The target is a MerR family transcriptional regulator from Rhodobacterales, possibly a single domain of the full protein.

Target sequence: MMIGEFARAAGLSIYTVRFYEKIGLIPAPPRDAGGRRVYSDDSLGWIRFLKQLNATGMKQADRVRYAALRLQGEATYTERRKMLEAHYDKIRADLTALQKTSDLMQSKISLYQRLEAELAASEKDNNND

The starting design is a 63-residue minibinder: DLRKKFEEFDKEYEEFDKESEEFERRKKNGELTKEQIEEFKKKQDRFLEKMDEIIDLKLKLAQ

A model of the two together, with the target as the first chain:
């Protein structure tokens, strides 16, 4: 697909697609007979993966490094695995912290539900009196 | 001077982006001839060259 269609499918600007290519986040796409870049569905899958790494807090320098290692093929499997393991550990820690906050919110919501019921009961007693 | 060059490029990019979106819409709907498609592809090629030069310059300045 042409760069405009690819950018829209990826949820990126054309500028960002070109910038990603220049800094090595995505490989240079193959070119057609007219010398124009042809972006593939495989490239969309790669962009979606990079978006997940970014959304979960992997820094741009690390994403660029991971992309560079990927281009080197099987020789870098171990280093790529170690990078993803470190990121996975971070994600696991974030999930634990978020679960703790969720539990706290449930407790606070329950507290206010009780306080509201108590206030409503107090208001009813005052009106009967 | 460089700030003025980047500002002019940003304005040009906004216009190009609107044209690109309209082109893709019309192409999808079968509204364009093969000649019109090729004409836009040549326009896109020229603009992408300009964009690449701007990106290269910005990356060099970040060194």
């Amino acid at each position: 697909m042409m760069i405009g269609e690819f950018a829209r499918a990826a949820g990126l600007s054309i500028y960002t697609v070109r910038f990603y290519e220049k800094i090595g986040l995505i490989p240079a796409p193959p070119r057609d007979a007219g010398g124009r870049r042809v972006y593939s569905d495989d490239s969309l899958g790669w962009i979606r993966f990079l978006k997940q790494l970014n959304a979960t807090g992997m820094k741009q320098a690390d994403r660029v490094r991971y992309a560079a290692l990927r281009l080197q093929g099987e020789a870098t499997y171990t280093e790529r695995r170690k990078m993803l393991e470190a990121h996975y550990d971070k994600i696991r820690a974030d999930l634990t912290a978020l679960q703790k906050t969720s539990d706290l919110m449930q407790s606070k919501i329950s507290l206010y539900q009780r306080l509201e019921a108590e206030l409503a009961a107090s208001e009813k007693d005052n009106n009967n009196d | 001077d460089l700030r003025k060059k980047f500002e002019e490029f940003d304005k040009e990019y906004e216009e190009f982006d609107k044209e690109s979106e309209e082109f893709e819409r019309r192409k999808k709907n079968g509204e364009l001839t093969k000649e019109q498609i090729e004409e836009f592809k040549k326009k896109q090629d020229r603009f992408l060259e300009k964009m690449d030069e701007i990106i290269d310059l910005k990356l060099k300045l970040a060194q």

The target site combines nonpolar and aromatic side chains (Met2, Ile3, Ile14, Tyr15, Phe19, Ile23) with many positive charges: Arg8, Arg18 and Lys22 on helices, and Arg31, Arg36 and Arg37 in a loop. The binder meets it with two helices. All structures and changes in binding here are computed, not measured. Each candidate carries one or more swaps in the binder and is compared with the template, the best design up to that point.

The first candidate, Lys58Ala on helix 2, ranks worse than the starting design. Lys58 only grazes the target's Tyr15, yet with alanine there the complex cannot be modelled confidently. So faint a contact does not explain the loss.

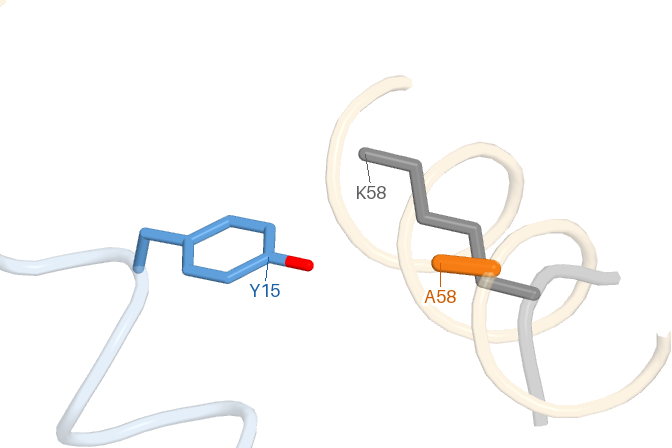
Lys58Ala beside Tyr15, with the old side chain in gray, the new one in orange and target residues in blue. Throughout, dashed lines are the polar contacts of just the one model drawn; the description keeps to bonds found in a majority of the models.

Leu48Phe, Asp56Met and Lys58Arg together score far below the template. Leu48 normally rests on the target's Ile3 and Arg18, and Asp56 pairs with its Lys22. The candidate has no reliable pose; added bulk or the missing charge could be responsible.

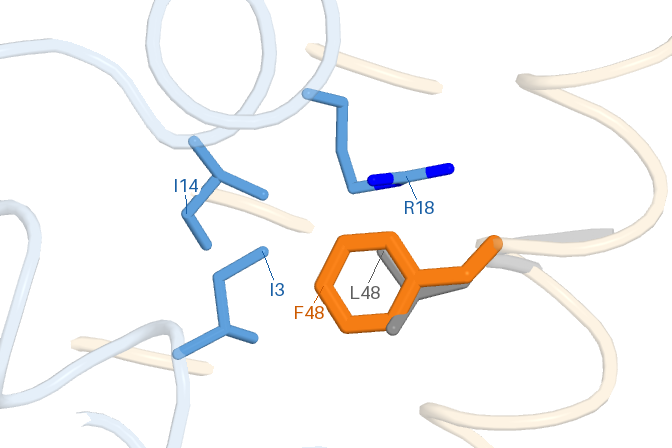
Leu48Phe overlaid on the template's pose, near target Ile3, Ile14 and Arg18.

Gln44Glu is predicted to be advantageous. Glutamine merely brushes the target's Met2 and Ile3, whereas the similarly sized glutamate packs against Ile3. Its negative charge may also suit this positive site. This candidate becomes the template.

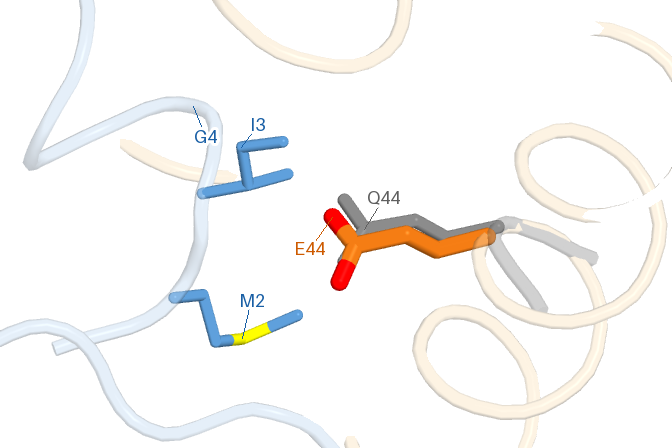
Gln44Glu with target Met2, Ile3 and Gly4.

With Leu59Tyr, predicted binding is much weaker. Leucine lies against the target's Phe19 and Ile23, but tyrosine keeps only Ile23, and the binder's Phe9 loses target Tyr15. A rigid ring with a polar tip seems to fit this hydrophobic patch poorly.

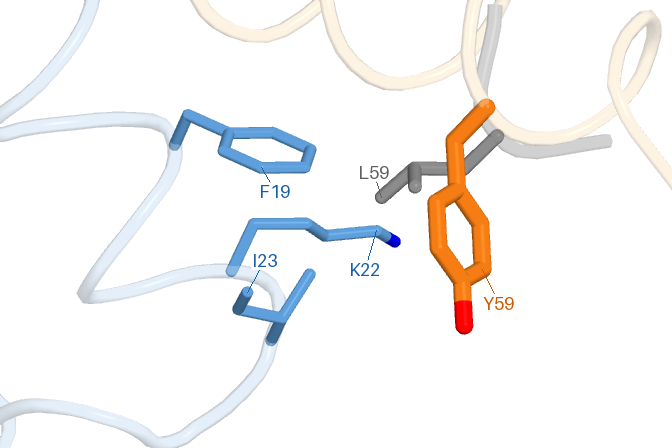
Leu59Tyr with target Phe19, Lys22 and Ile23.

Lys58Asn ranks far worse. Asparagine gains a hydrogen bond to the target's Tyr15, while the binder's Glu24 leaves target Gly4. These contacts hardly account for the drop, though both asparagine and alanine remove a long, charged side chain that may support the binder's own structure.

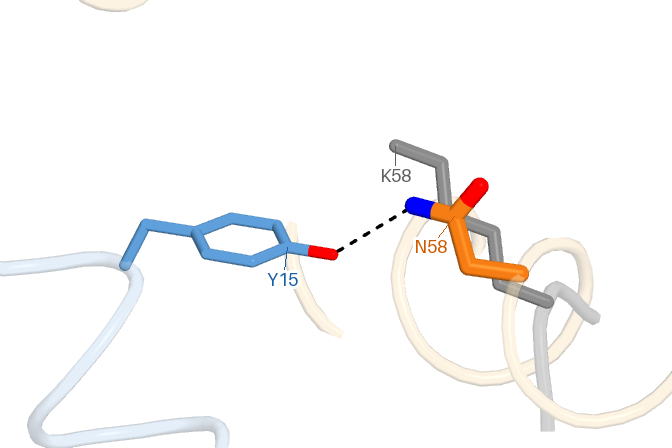
Lys58Asn next to target Tyr15.

The combination of Ser20Asp, Leu48Tyr and Asp56Tyr is predicted to be severely damaging. Ser20 hydrogen-bonds to the target's Arg8 in the template, but the candidate cannot be placed with confidence. It again puts a ring at 48 and removes the partner of target Lys22, though no single swap can be blamed.

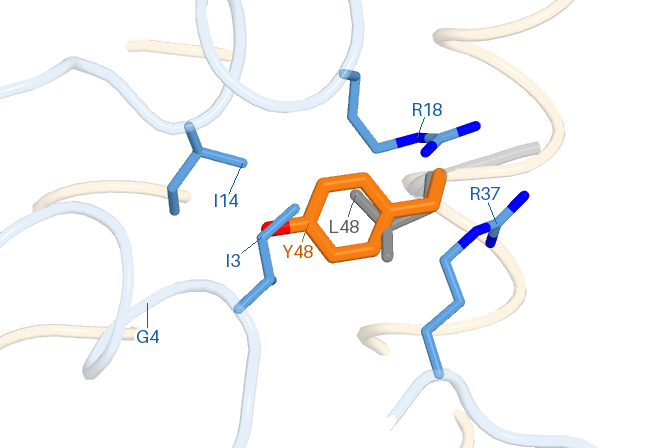
Leu48Tyr superimposed on the template's pose, among target Ile3, Gly4, Ile14, Arg18 and Arg37.

Phe9Ile, Asp52Tyr and Ile55Glu give a candidate that scores far below the template. Phe9 packs on the target's Tyr15, Asp52 forms salt bridges with its Arg18 and Arg37, and Ile55 nestles among its Tyr15, Arg18, Phe19 and Lys22. With all three altered, no dependable pose emerges.

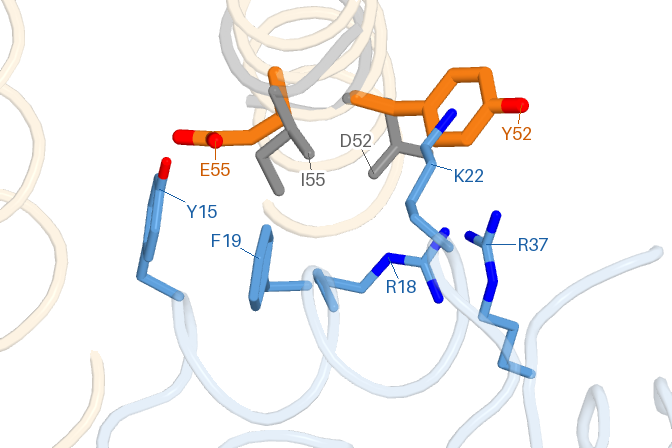
Ile55Glu and Asp52Tyr laid over the template's pose, with target Tyr15, Arg18, Phe19, Lys22 and Arg37.

Asp52Leu alone makes predicted binding far weaker. Leucine branches much like aspartate but has no charge to offer target Arg18 and Arg37, and the pose becomes uncertain. This suggests that the paired salt bridges anchor the interface.

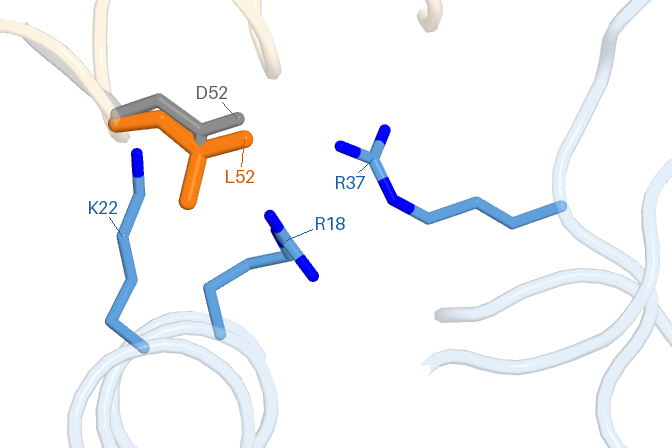
Asp52Leu overlaid on the template's pose, facing target Arg18, Lys22 and Arg37.

Asp45Tyr, Leu48Tyr and Asp52Trp together rank far worse, with no trustworthy pose. Three aromatic rings replace a snug leucine and two acids, including Asp45, the partner of target Arg36. Both crowding and lost charge are plausible causes.

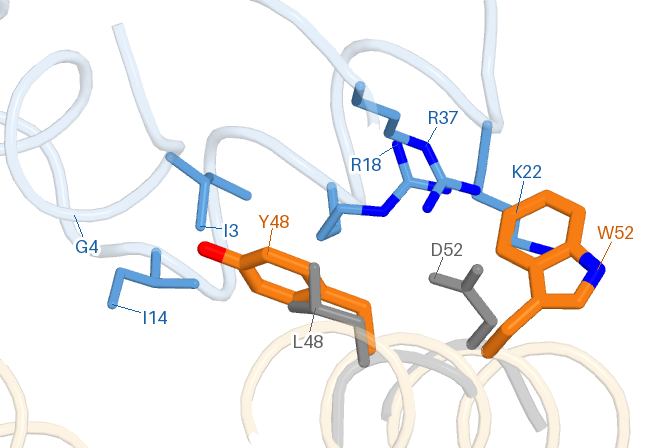
Asp52Trp and Leu48Tyr superimposed on the template's pose, with target Ile3, Arg18, Lys22 and Arg37.

Asp52Glu is predicted to be very damaging. Glutamate keeps the charge and adds just one methylene group, yet the complex is no longer confidently modelled. The space between target Arg18 and Arg37 apparently demands the right length as well.

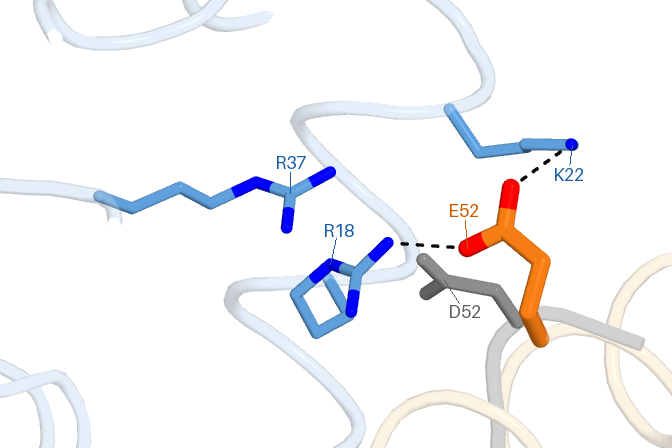
Asp52Glu with target Arg18, Lys22 and Arg37.

Lys41Tyr with Glu49Asp scores above the template. Tyr41 keeps the lysine's contact with target Met2, gives up Arg36 and removes a positive charge near the arginine-rich loop. Asp49 forms a salt bridge with target Arg37, where glutamate had no steady contact, and the binder's Asp45 now engages Arg31 and Arg37. Helix 1 loses some contacts, but the firmer hold on the loop may outweigh them. Both swaps are carried forward.

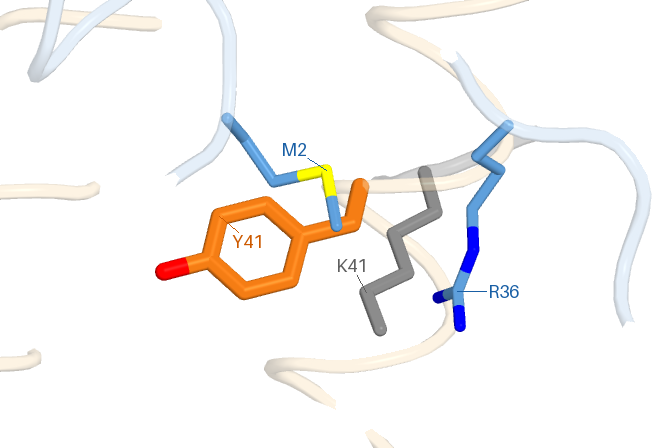
Lys41Tyr beside target Met2 and Arg36.

On this new template, Asp52Glu ranks worse. This time glutamate bridges target Arg18, Arg37 and also Lys22. An extra salt bridge need not help: the longer side chain may pair with poorer geometry or lose more flexibility on binding.

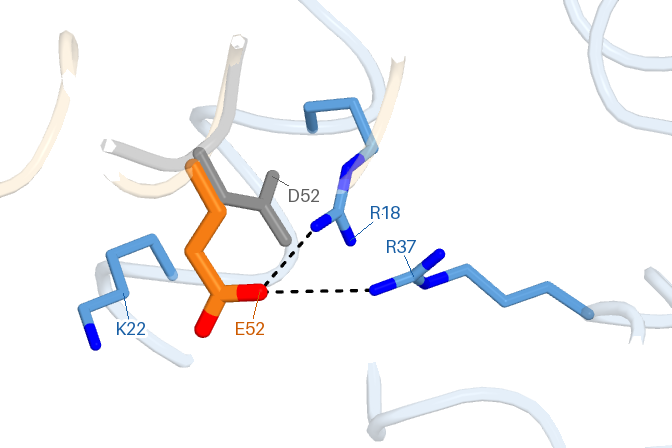
Asp52Glu in the updated template, with target Arg18, Lys22 and Arg37.

With Ser20Asp, Glu24Leu and Lys42Glu, predicted binding is stronger. Asp20 pairs with the target's Arg8 and packs on Ile14, where serine had no steady contact in this template. Leu24 trades glutamate's salt bridge to Arg8 for packing on target Gly4, Glu5 and Arg8, and takes an acid away from Glu5. Position 42 only skims target Arg36, before and after. The binder's Asp17 and Lys27 also gain salt bridges, to Arg8 and Glu5 respectively. The credit cannot be divided, and all three swaps join the template.

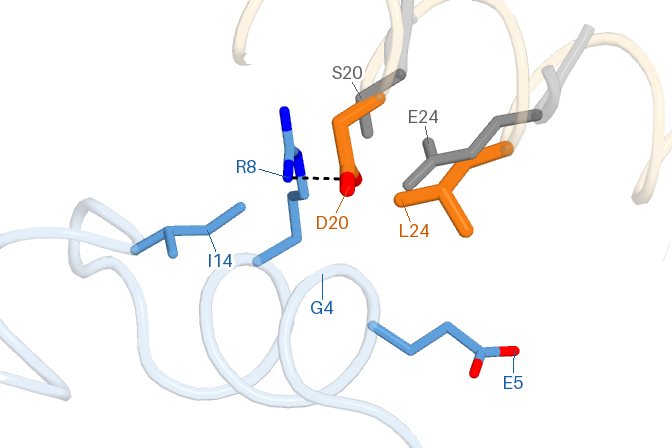
Glu24Leu and Ser20Asp with target Gly4, Glu5, Arg8 and Ile14.

Ile55Lys scores below the template. Of isoleucine's neighbours, target Tyr15, Arg18, Phe19 and Lys22, lysine keeps only Lys22, and the binder's Met51 slips off target Ile14. A positive charge is probably a poor fit for a hydrophobic spot flanked by other positive charges.

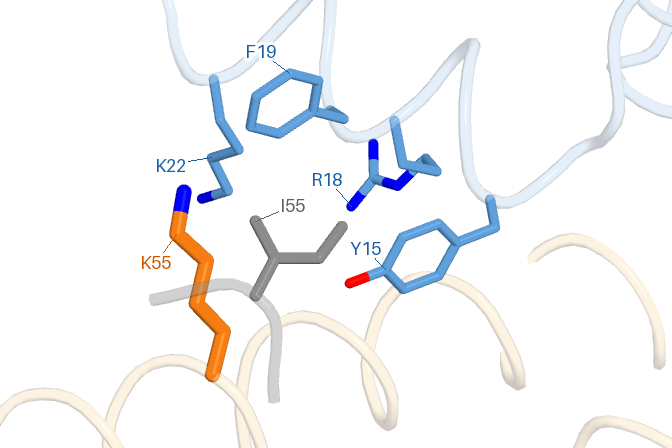
Ile55Lys among target Tyr15, Arg18, Phe19 and Lys22.

Pairing Phe16Arg with Asp52Glu makes predicted binding much weaker. Phe16 packs on the target's Ile14, while arginine finds no lasting partner, and the binder's Asp17 and Asp20 both release Arg8. Glu52 again forms its extra salt bridge. The drop exceeds those on the previous template with Asp52Glu alone, hinting that Phe16 contributes.

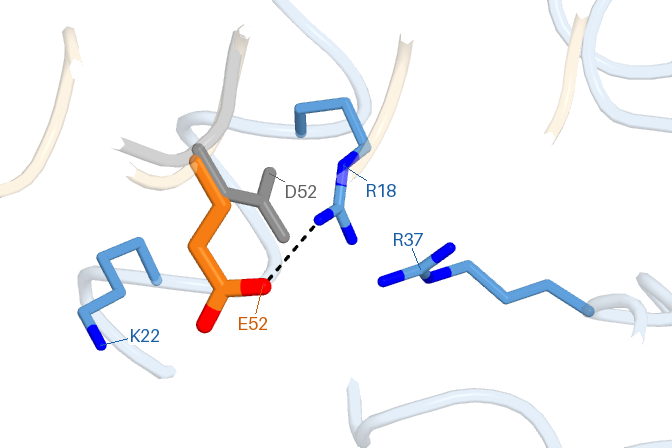
Asp52Glu, from the candidate also carrying Phe16Arg, with target Arg18, Lys22 and Arg37.

Glu21Lys with Asp56Asn is predicted to be tolerated, ranking level with the template, which stays. Position 21 scarcely reaches target Arg8 with either residue. Asn56 loses the salt bridge to target Lys22, and the bridges from Asp17 and Asp20 to Arg8 also disappear, so these pairs seem less critical than those of Asp52.

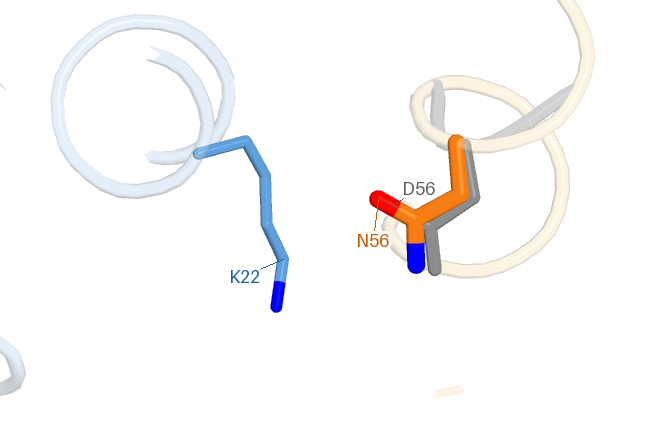
Asp56Asn beside target Lys22.

Tyr13Val, Asp20Glu and Asp45Glu together score about the same and are not adopted. Valine loses tyrosine's packing and backbone hydrogen bond with target Tyr15, and Glu20 leaves Arg8 to sit near the like-charged Glu5. Glu45, however, keeps its hold on target Arg36 and Arg37 and adds Arg31. Gains and losses may cancel.

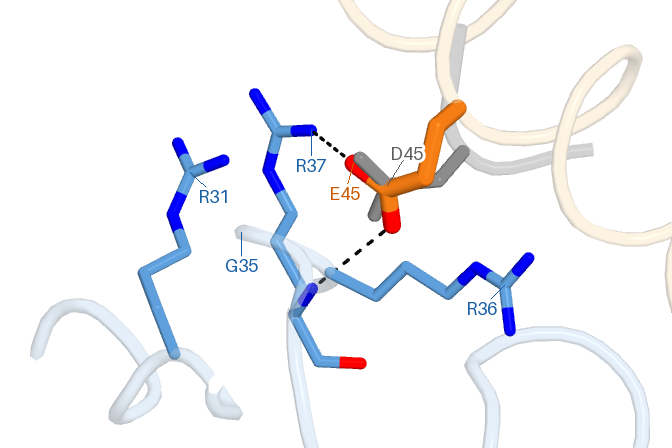
Asp45Glu with target Arg31, Gly35, Arg36 and Arg37.

Leu59Met leaves predicted binding essentially unchanged, so leucine stays. Methionine preserves the packing on target Phe19 and Ile23 and also touches Lys22. Unlike tyrosine, this flexible nonpolar chain appears able to follow the surface.

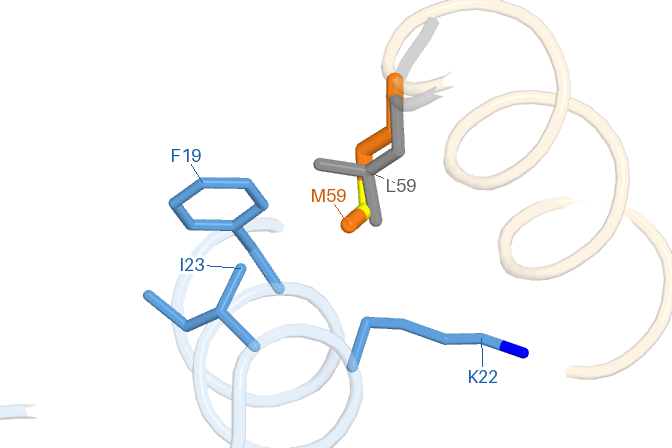
Leu59Met against target Phe19, Lys22 and Ile23.

The candidate with Phe9Tyr, Asp20Glu and Glu21His ranks far worse. Glu20 keeps the bridge to target Arg8 but moves from Ile14 toward Met2 and Gly4, and His21 packs on Arg8. Both Tyr9 and the binder's Tyr13 lose target Tyr15. Helix 1 seems to shift, though which swap drives this is unresolved.

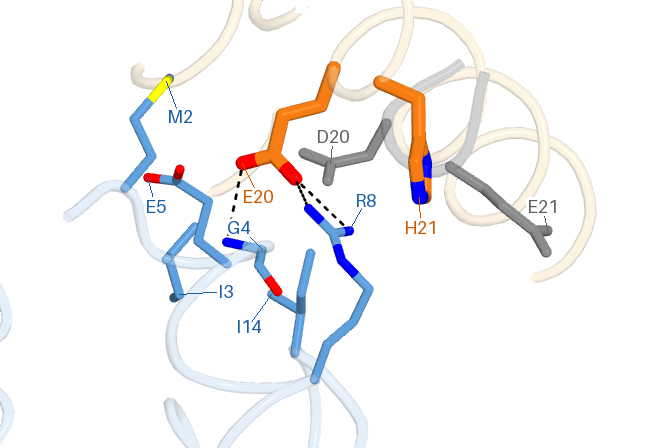
Asp20Glu and Glu21His with target Met2, Gly4, Glu5, Arg8 and Ile14.

The best design overall carries Ser20Asp, Glu24Leu, Lys41Tyr, Lys42Glu, Gln44Glu and Glu49Asp. It ranks far better than the start, and its interface is predicted with confidence.

Final sequence: DLRKKFEEFDKEYEEFDKEDEEFLRRKKNGELTKEQIEEFYEKEDRFLDKMDEIIDLKLKLAQ

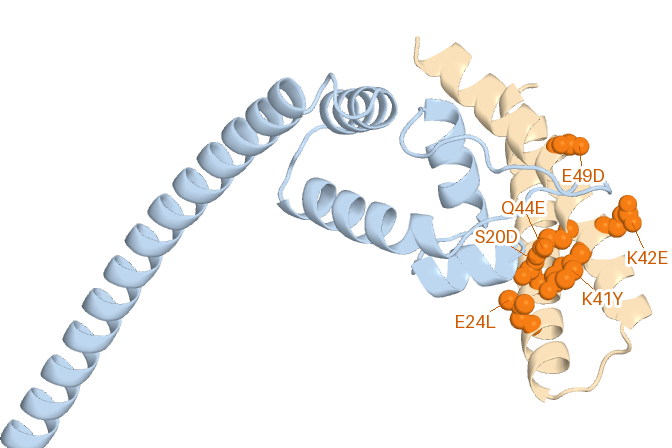
The final complex, with the target in pale blue, the binder in pale orange and side chains that differ from the start as orange spheres.

For this target, the predictions favor a binder whose helix 2 sets acids beside compact hydrophobic residues. Position 52 is best as aspartate, between target Arg18 and Arg37. Acids at 38, 45 and 49 meet the target's arginine loop, while Tyr41 and Glu44 cover its Met2 and Ile3. Leu48, Met51 and Ile55 form the nonpolar core against target Ile3, Ile14, Tyr15 and Phe19, and position 59 takes leucine or methionine.

On helix 1, the favored arrangement has aromatics at 9, 13 and 16 against target Tyr15 and Ile14, aspartates at 17 and 20 facing Arg8, and leucine at 24, although these positions were only ever changed in groups.

The predictions argue against replacing Asp52, even with glutamate, and against a charge at 55, tyrosine at 59 or a shorter side chain at 58. Rings at 48 are suspect too, though they appear only alongside other swaps. Extra salt bridges or hydrogen bonds do not by themselves make predicted binding stronger.